User: The target is the glutamine synthetase and cystathionine beta-lyase binding protein, possibly one domain of it: MPTFIVLSTLTDDGAETLVKNPERIKEVNQELERDFGVRVVAQYAVLGPYDFVNVVEAEDAATVARAMLHLASRGSVKTMTLEAIPVADLIARLK

The starting design is an antibody Fv: VH: QVQLVQSGAEVKKPGASVKVSCKGSGYTFTKAYNHWVRQAPGQRLEWIGEISPRRGRTKYNQKFKGRVTLTVDISASTAYMELSSLRSEDTAVYYCARDMLSGERGIDIWGQGTLVTVSS VL: DVVMTQSPLSLPVTPGEPASISCRSSQSLYNQIYGNALNWYLQKPGQSPQLLIYGASNRASGVPDRFSGSGSGTDFTLKISRVEAEDVGVYYCMQHGQSTLTFGQGTKVEIK

Folding the sequences together gives this model.
């Protein structure tokens, strides 16, 4: 399965919700996988211009895009998605 | 206080359909997935499928795809399983089960079971 | 599909003695986010299954501390430190680490 990196920033509403209910992170992860086919394989809270870094697997970019639009439509988060290529694969293509 | 209460036992002829209901109480229905699992006499538990009440998305065990339909009525906090083209080997106890989004994952609460008997 | 294999399939026990049940999966059930997607259930005679252990090692609410789960990846164990008469029934492991759920064959625990 292809890998994507999703950088997310909480909105004010998203931050308020998360402080009141931290377990919502787990709910969203389960929903992404079970309802949208986007499996979160690694997740970090980070400091700086983003709040979370998520490593996800999905069938294709359209699958990730659909999931991110639904998530964003709740007004809790804004996302930036990067398609990730394993470095070994890039090296092989350059030879 | 969390309960899943299923509809009563059914006797069906081969070729018929059956629809089993499962009413959830004591929790927020839309925060859980509903699973269906069956157990034929002397056999292991066999997963049939799941339904997400929030989006209506279903996943089915390939063995049952084409014969099973899972639905929900959110206003009644009730899940349904309909199995068509019944055969004698479909004789089993059918369980509904809850899988909370916010829990540690997997099925945590089971209904009491509904015996479906398929006989001539 | 993930195949779940339990051993033994039948386990006669003497009350007060320990019991151990093995469960093996055909694929790793470990995930950084969720841990091990492995549950144990007890189905007492005439009853629906009840959750004993989730995440390979966490006791469900109300489950006595004589039950413990261990293991990671593909090999898992349920232990009962001192079997009581009320512990008879069929024990199932279940995986939910993929989009489908699969159960082990079951281990029938009965008083000898």
């Amino acid at each position: 399965m292809p890998t994507f990196i999703v950088l997310s920033t909480l909105t004010d509403d998203g931050a308020e919700t998360l402080v009141k209910n931290p377990e919502r992170i787990k709910e969203v992860n389960q929903e992404l996988e079970r309802d949208f086919g986007v499996r979160v394989v690694a997740q970090y809270a980070v400091l700086g211009p983003y709040d979370f870094v998520n490593v996800v697997e999905a069938e294709d970019a359209a699958t990730v895009a659909r999931a991110m639009l639904h998530l964003a439509s709740r007004g809790s988060v804004k996302t930036m998605t990067l398609e990730a290529i394993p470095v070994a694969d890039l090296i092989a293509r350059l030879k | 206080q969390v309960q899943l209460v299923q509809s009563g036992a059914e006797v069906k002829k081969p070729g018929a359909s059956v629809k089993v209901s499962c009413k959830g109480s004591g929790y927020t229905f839309t925060k859980a997935y509903n699973h269906w699992v069956r157990q034929a006499p002397g056999q292991r538990l066999e997963w049939i499928g799941e339904i997400s009440p929030r989006r209506g998305r279903t996943k089915y065990n390939q063995k049952f795809k084409g014969r099973v339909t899972l639905t929900v009525d959110i206003s009644a906090s009730t899940a349904y399983m309909e199995l068509s083209s019944l055969r004698s080997e479909d004789t089993a106890v059918y369980y509904c089960a809850r899988d909370m989004l916010s829990g540690e994952r997997g099925i945590d609460i089971w209904g009491q079971g509904t015996l479906v008997t398929v006989s001539s | 599909d993930v195949v779940m294999t339990q051993s033994p399939l039948s386990l006669p026990v003497t009350p007060g003695e320990p019991a151990s049940i093995s469960c093996r999966s055909s694929q790793s059930l470990y995930n950084q986010i969720y841990g091990n997607a492995l549950n144990w259930y007890l189905q007492k005679p005439g009853q629906s299954p009840q959750l004993l252990i989730y995440g390979a090692s966490n006791r469900a609410s109300g489950v006595p501390d004589r039950f413990s789960g261990s293991g990671s990846g593909t090999d898992f164990t349920l232990k009962i430190s001192r079997v009581e008469a009320e512990d008879v029934g069929v024990y199932y492991c279940m995986q939910h680490g993929q989009s489908t759920l699969t159960f082990g064959q079951g281990t029938k625990v009965e008083i000898k």

How does it sit on the target?

Model: Every structure and binding effect here is computed, not measured. H: and L: mark the antibody's heavy and light chains, each numbered sequentially; target residues have no prefix.

The heavy chain covers a highly charged helix. H:Y33 and H:S52 hydrogen-bond to D35, H:E50 and H:D99 form salt bridges with R34, and CDR-H3 reaches K26, E27 and Q30. Alongside, L:I33 lies against N29 and the strand residues V40, A42 and Q43. This design is the first reference.

User: What does H:R55→Y do in CDR-H2?

Model: It ranks better and becomes the reference. Tyrosine keeps the packing against D35 and F36, and trades a hydrogen bond to H70 for one to R74. Arginine puts a positive charge near R74, so relief of that repulsion probably contributes. Elsewhere, H:R57 gains a salt bridge with D35, while H:E104 loses its bridge to K26.

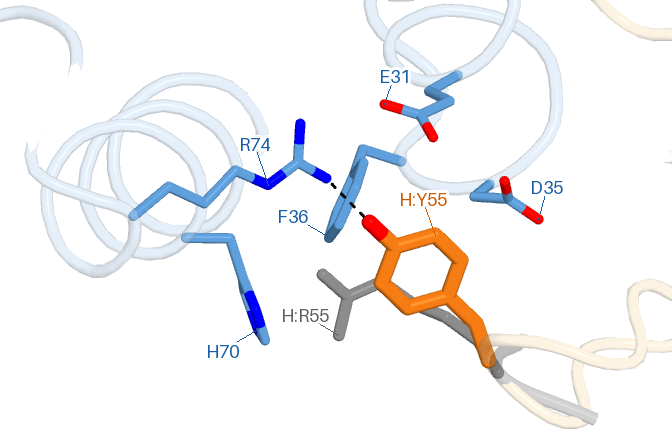
H:R55→Y with E31, D35, F36, H70 and R74, showing the old side chain gray, the new orange and target residues blue. Dashes in these pictures mark polar contacts in a single prediction; the discussion ignores those that don't recur across predictions.

User: And H:E104→D, in CDR-H3?

Model: Computed binding is about level, so the reference stays. Glutamate only grazes Q30, whereas the shorter aspartate hydrogen-bonds to it. However, the H:L101 backbone loses its own bond to Q30, which may cancel the gain.

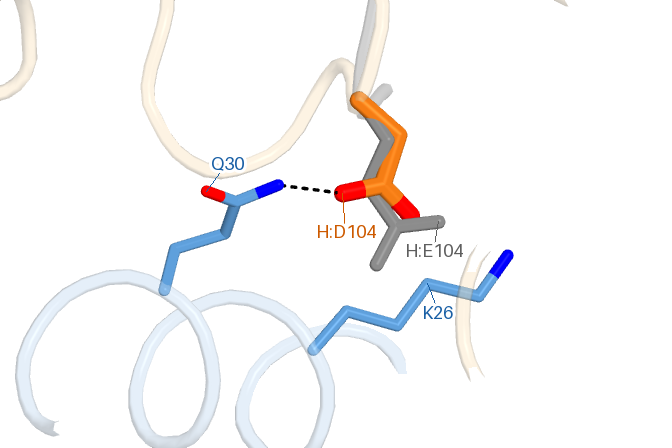
H:E104→D with K26 and Q30.

User: What about H:L101→K with H:S102→N, in the same loop?

Model: The pair is expected to hurt and is dropped. Leucine rests on Q30 and E31, while lysine lies against E33 and R34, pairing with the acid. Asparagine gives up serine's contact with E27 and just brushes Q30. The pose shifts and H:Y33 loses D35, a cost the new salt bridge apparently cannot repay.

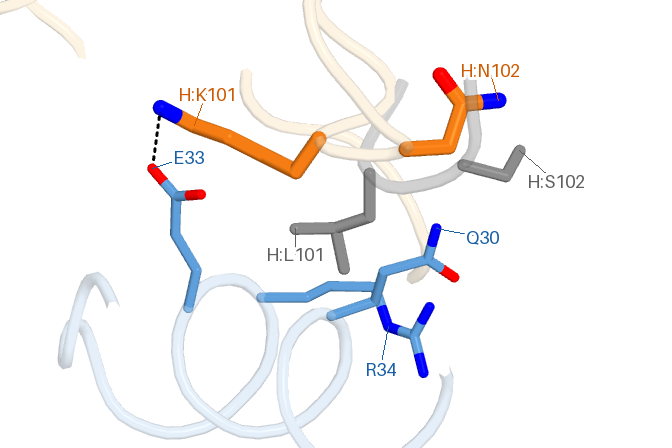
H:L101→K and H:S102→N with Q30, E33 and R34, the old binder overlaid on the new pose.

User: Suppose one step combines H:E50→W in CDR-H2, H:G106→N in CDR-H3 and L:I33→Q in CDR-L1?

Model: Computed binding goes up, and all three enter the reference. The contacts do not readily explain why. Tryptophan forfeits the salt bridge to R34, H:106 has no lasting contact either way, and glutamine covers just V40 and V41. The antibody also moves, bringing H:T30 and H:S52 into hydrogen bonds with R34. No single mutation can take the credit.

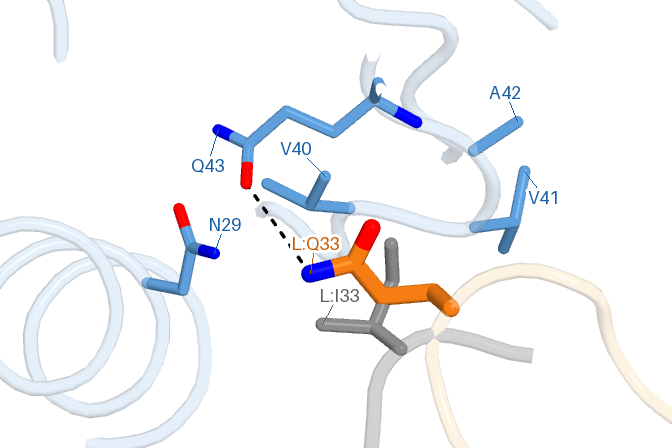
L:I33→Q with N29 and V40 through Q43.

User: How does L:S99→A fare, in CDR-L3?

Model: It ranks worse, so serine stays. Serine skims E33 and R39; alanine meets R34 in an altered pose. H:Y33 and H:S52 bond to D35 again, while H:T30 and H:S52 lose their bonds to R34. This exchange leaves the cause unclear.

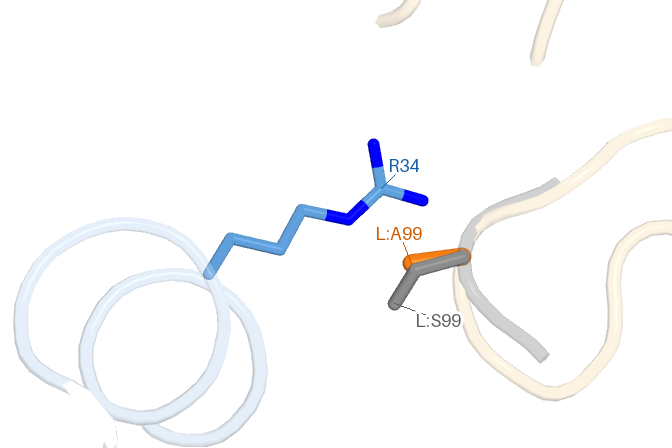
L:S99→A with R34, the old binder overlaid on the new pose.

User: What happens with H:R54→V and H:Y55→T in CDR-H2, plus H:M100→Q in CDR-H3?

Model: Computed binding goes down, and the reference holds. Valine cannot keep the salt bridge that H:R54 now makes with D35. Threonine hydrogen-bonds to D35 and still meets F36, but lacks tyrosine's reach to R66. H:100 makes only glancing contact either way. The pose moves too, so blaming the smaller CDR-H2 side chains is tentative.

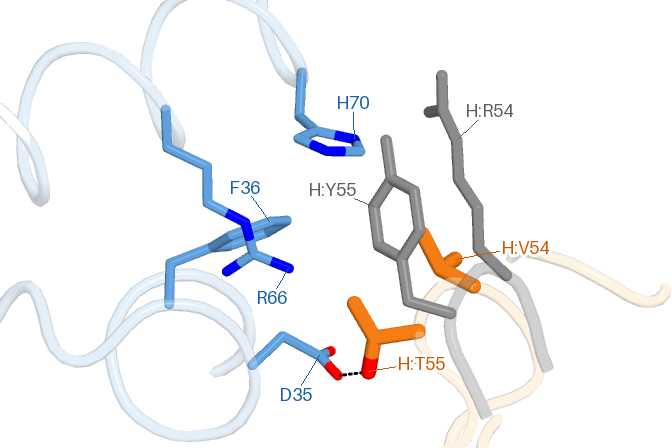
H:Y55→T and H:R54→V with D35, F36, R66 and H70, the old binder overlaid on the new pose.

User: And H:D99→E in CDR-H3, together with L:Q33→Y?

Model: This step is expected to help, and both mutations are kept. Aspartate has no stable contact in the reference; glutamate, one carbon longer, bridges to R34 and hydrogen-bonds to Q30. L:Y33 spreads over N29 and V40 through Q43, bonding to N29 and, backbone to backbone, to V41. The pose changes and H:Y33 regains D35. Either mutation could drive the gain.

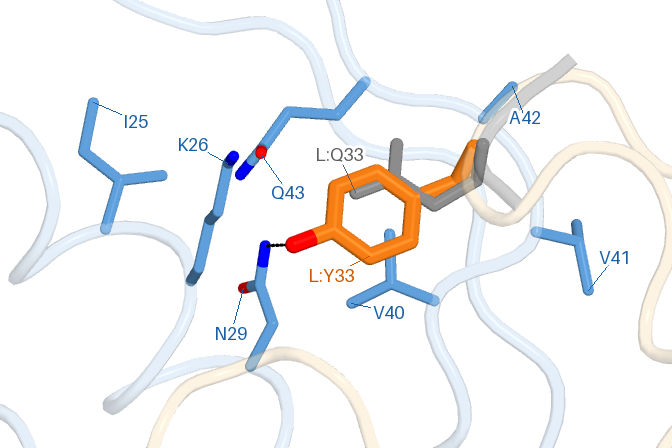
L:Q33→Y with I25, K26, N29 and V40 through Q43.

User: What of H:N34→M in CDR-H1 with L:Y33→I?

Model: The result ranks better and takes over as the reference. Isoleucine, the starting residue, covers the same patch as tyrosine without those hydrogen bonds, suggesting that nonpolar packing suffices there. H:34 has no persistent target contact before or after. Methionine might support the loop from within, but the contacts do not explain the improvement.

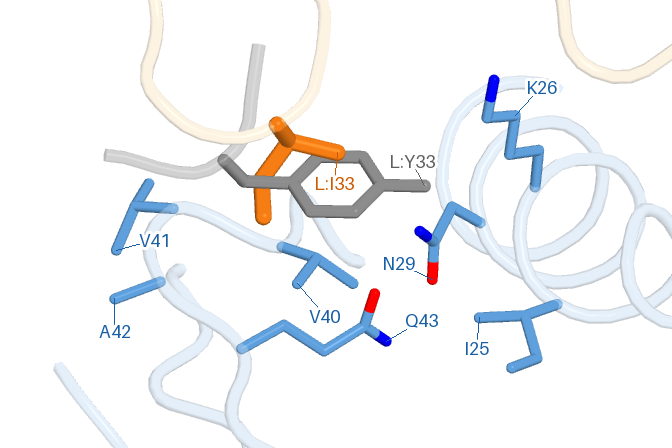
L:Y33→I with I25, K26, N29 and V40 through Q43.

User: How about H:W50→E, with H:I107→F in CDR-H3 and L:G97→L in CDR-L3?

Model: Computed binding goes down sharply, and none is kept. Glutamate replaces tryptophan's present packing against R34 with a salt bridge. Leucine loses the bond from the L:G97 backbone to R39, and H:E99 loses Q30. Neither H:107 residue holds the target. The two bulkier side chains may distort their loops, though the three effects cannot be separated.

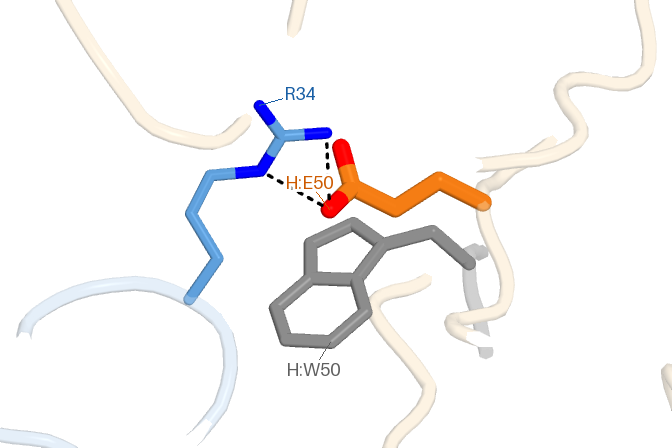
H:W50→E with R34.

User: What do H:Y33→F in CDR-H1 and H:S102→Y do?

Model: Together they rank worse, leaving the reference in place. Phenylalanine keeps the ring against Q30, R34 and D35 but lacks the hydroxyl that bonds to D35. H:102 still bonds to Q30 through its backbone, so the missing hydroxyl is the likelier cause, although it is not tested alone.

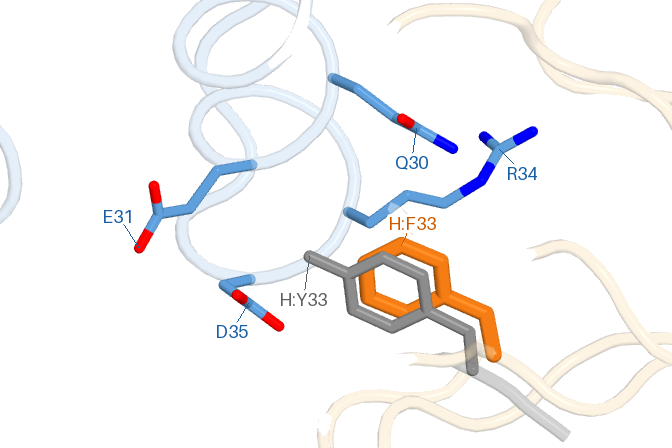
H:Y33→F with Q30, E31, R34 and D35.

User: And H:E99→H with H:E104→Y?

Model: They are expected to hurt greatly and are discarded. In the reference, these glutamates pair with R34 and K26 respectively, and both residues bond to Q30. The variant has no reliable predicted placement, so its contacts are unknown. Removing two acids that face basic residues is a plausible cause.

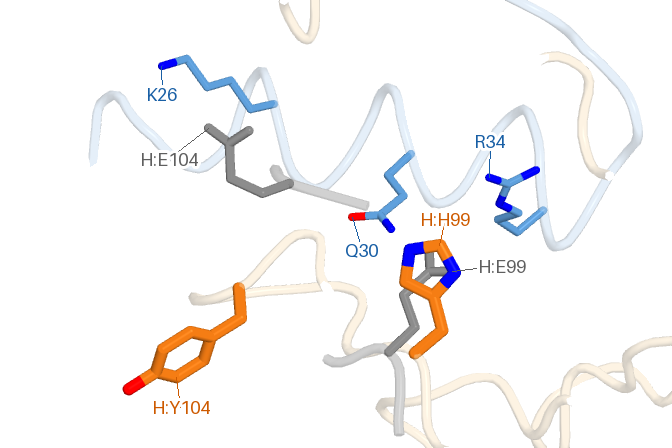
H:E99→H and H:E104→Y with K26, Q30 and R34.

User: What comes of H:R54→Q with H:S102→T?

Model: The ranking hardly moves, and the reference is unchanged. Glutamine removes a positive charge near R74 but, unlike H:Y55, finds no lasting contact. Threonine preserves the backbone bond to Q30, which needs no particular side chain.

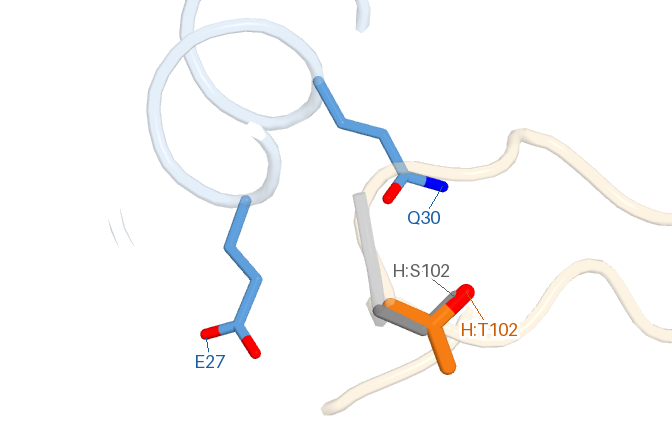
H:S102→T with E27 and Q30.

User: And H:W50→L with H:S102→G?

Model: No real change in binding is expected, so neither is adopted. Leucine lies against R34 as tryptophan does, and glycine keeps the backbone bond to Q30, although H:G103 and H:E104 lose theirs. Both mutated positions seem to tolerate smaller residues.

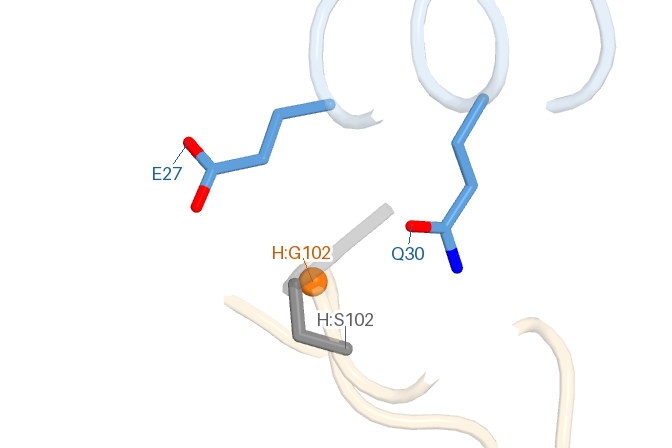
H:S102→G with E27 and Q30.

User: What about H:Y33→R, with H:G103→W and H:R105→D in CDR-H3?

Model: This ranks far worse and is set aside. In the reference, H:Y33 holds D35, the H:G103 backbone bonds to Q30, and H:R105 pairs with E33. The variant cannot be placed with confidence. Arginine near R34 and aspartate near E33 could each be repelled, and tryptophan may crowd the loop.

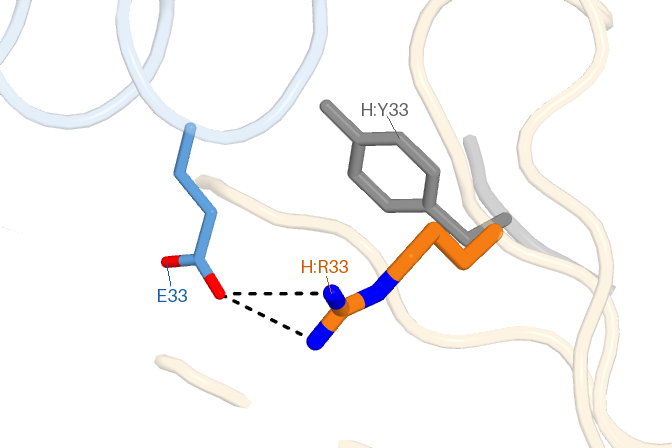
H:Y33→R with E33, the old binder overlaid on the new pose.

User: How do H:R54→Y, H:Y55→L and H:G103→R fare?

Model: Computed binding goes down steeply, so the reference stands. H:Y54 removes the charge near R74 but scarcely reaches D35, and leucine keeps F36 while losing D35. Arginine lies against E23 and K26, and the backbone bonds from H:103 and H:104 to Q30 disappear. A looser hold on both D35 and Q30 may account for the drop.

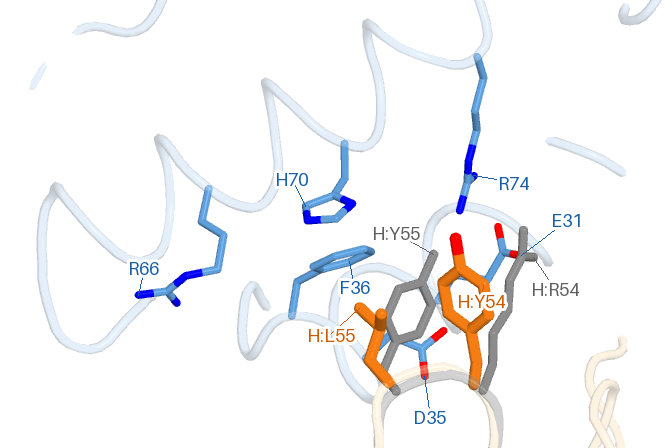
H:Y55→L and H:R54→Y with E31, D35, F36, R66, H70 and R74.

User: Which design is best overall?

Model: It is the reference carrying H:N34→M, H:E50→W, H:R55→Y, H:D99→E and H:G106→N, with L:I33 restored. It ranks far better than the start, and its interface is confidently predicted.

Its sequence is: VH: QVQLVQSGAEVKKPGASVKVSCKGSGYTFTKAYMHWVRQAPGQRLEWIGWISPRYGRTKYNQKFKGRVTLTVDISASTAYMELSSLRSEDTAVYYCAREMLSGERNIDIWGQGTLVTVSS VL: DVVMTQSPLSLPVTPGEPASISCRSSQSLYNQIYGNALNWYLQKPGQSPQLLIYGASNRASGVPDRFSGSGSGTDFTLKISRVEAEDVGVYYCMQHGQSTLTFGQGTKVEIK

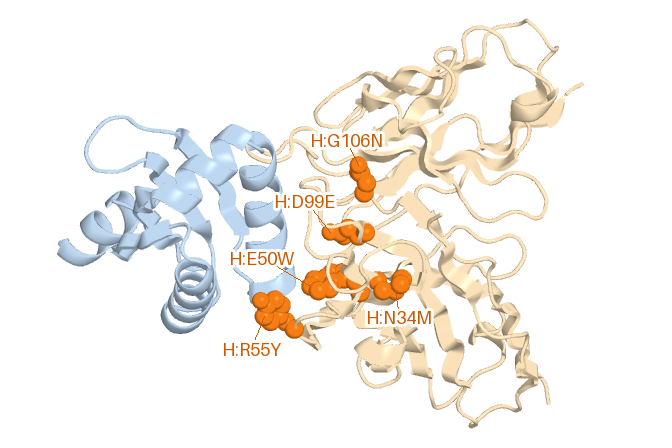
The final complex, with the target pale blue, the binder pale orange and side chains that differ from the start as orange spheres.

User: What does this target want from a binder?

Model: The predictions favor a hold on Q30, R34 and D35 along the helix, plus cover for the neighbouring strand. Around D35, they favor tyrosines at H:33 and H:55, with hydrogen bonds from H:Y33 and H:S52. R34 suits glutamate at H:99 and a hydrophobic partner at H:50, either tryptophan or apparently leucine. Q30 is held largely by the CDR-H3 backbone, so loop shape probably matters, with H:L101 packing beside it and H:E104 and H:R105 matching the charges of K26 and E33. On the strand, isoleucine at L:33 supplies nonpolar packing.

The predictions argue against a positive charge at H:55 near R74. Less certainly, because the mutations come in groups, they also disfavor removing the H:Y33 hydroxyl, stripping or reversing the CDR-H3 charges, putting lysine at H:101, and placing bulky residues at H:G103 or L:G97.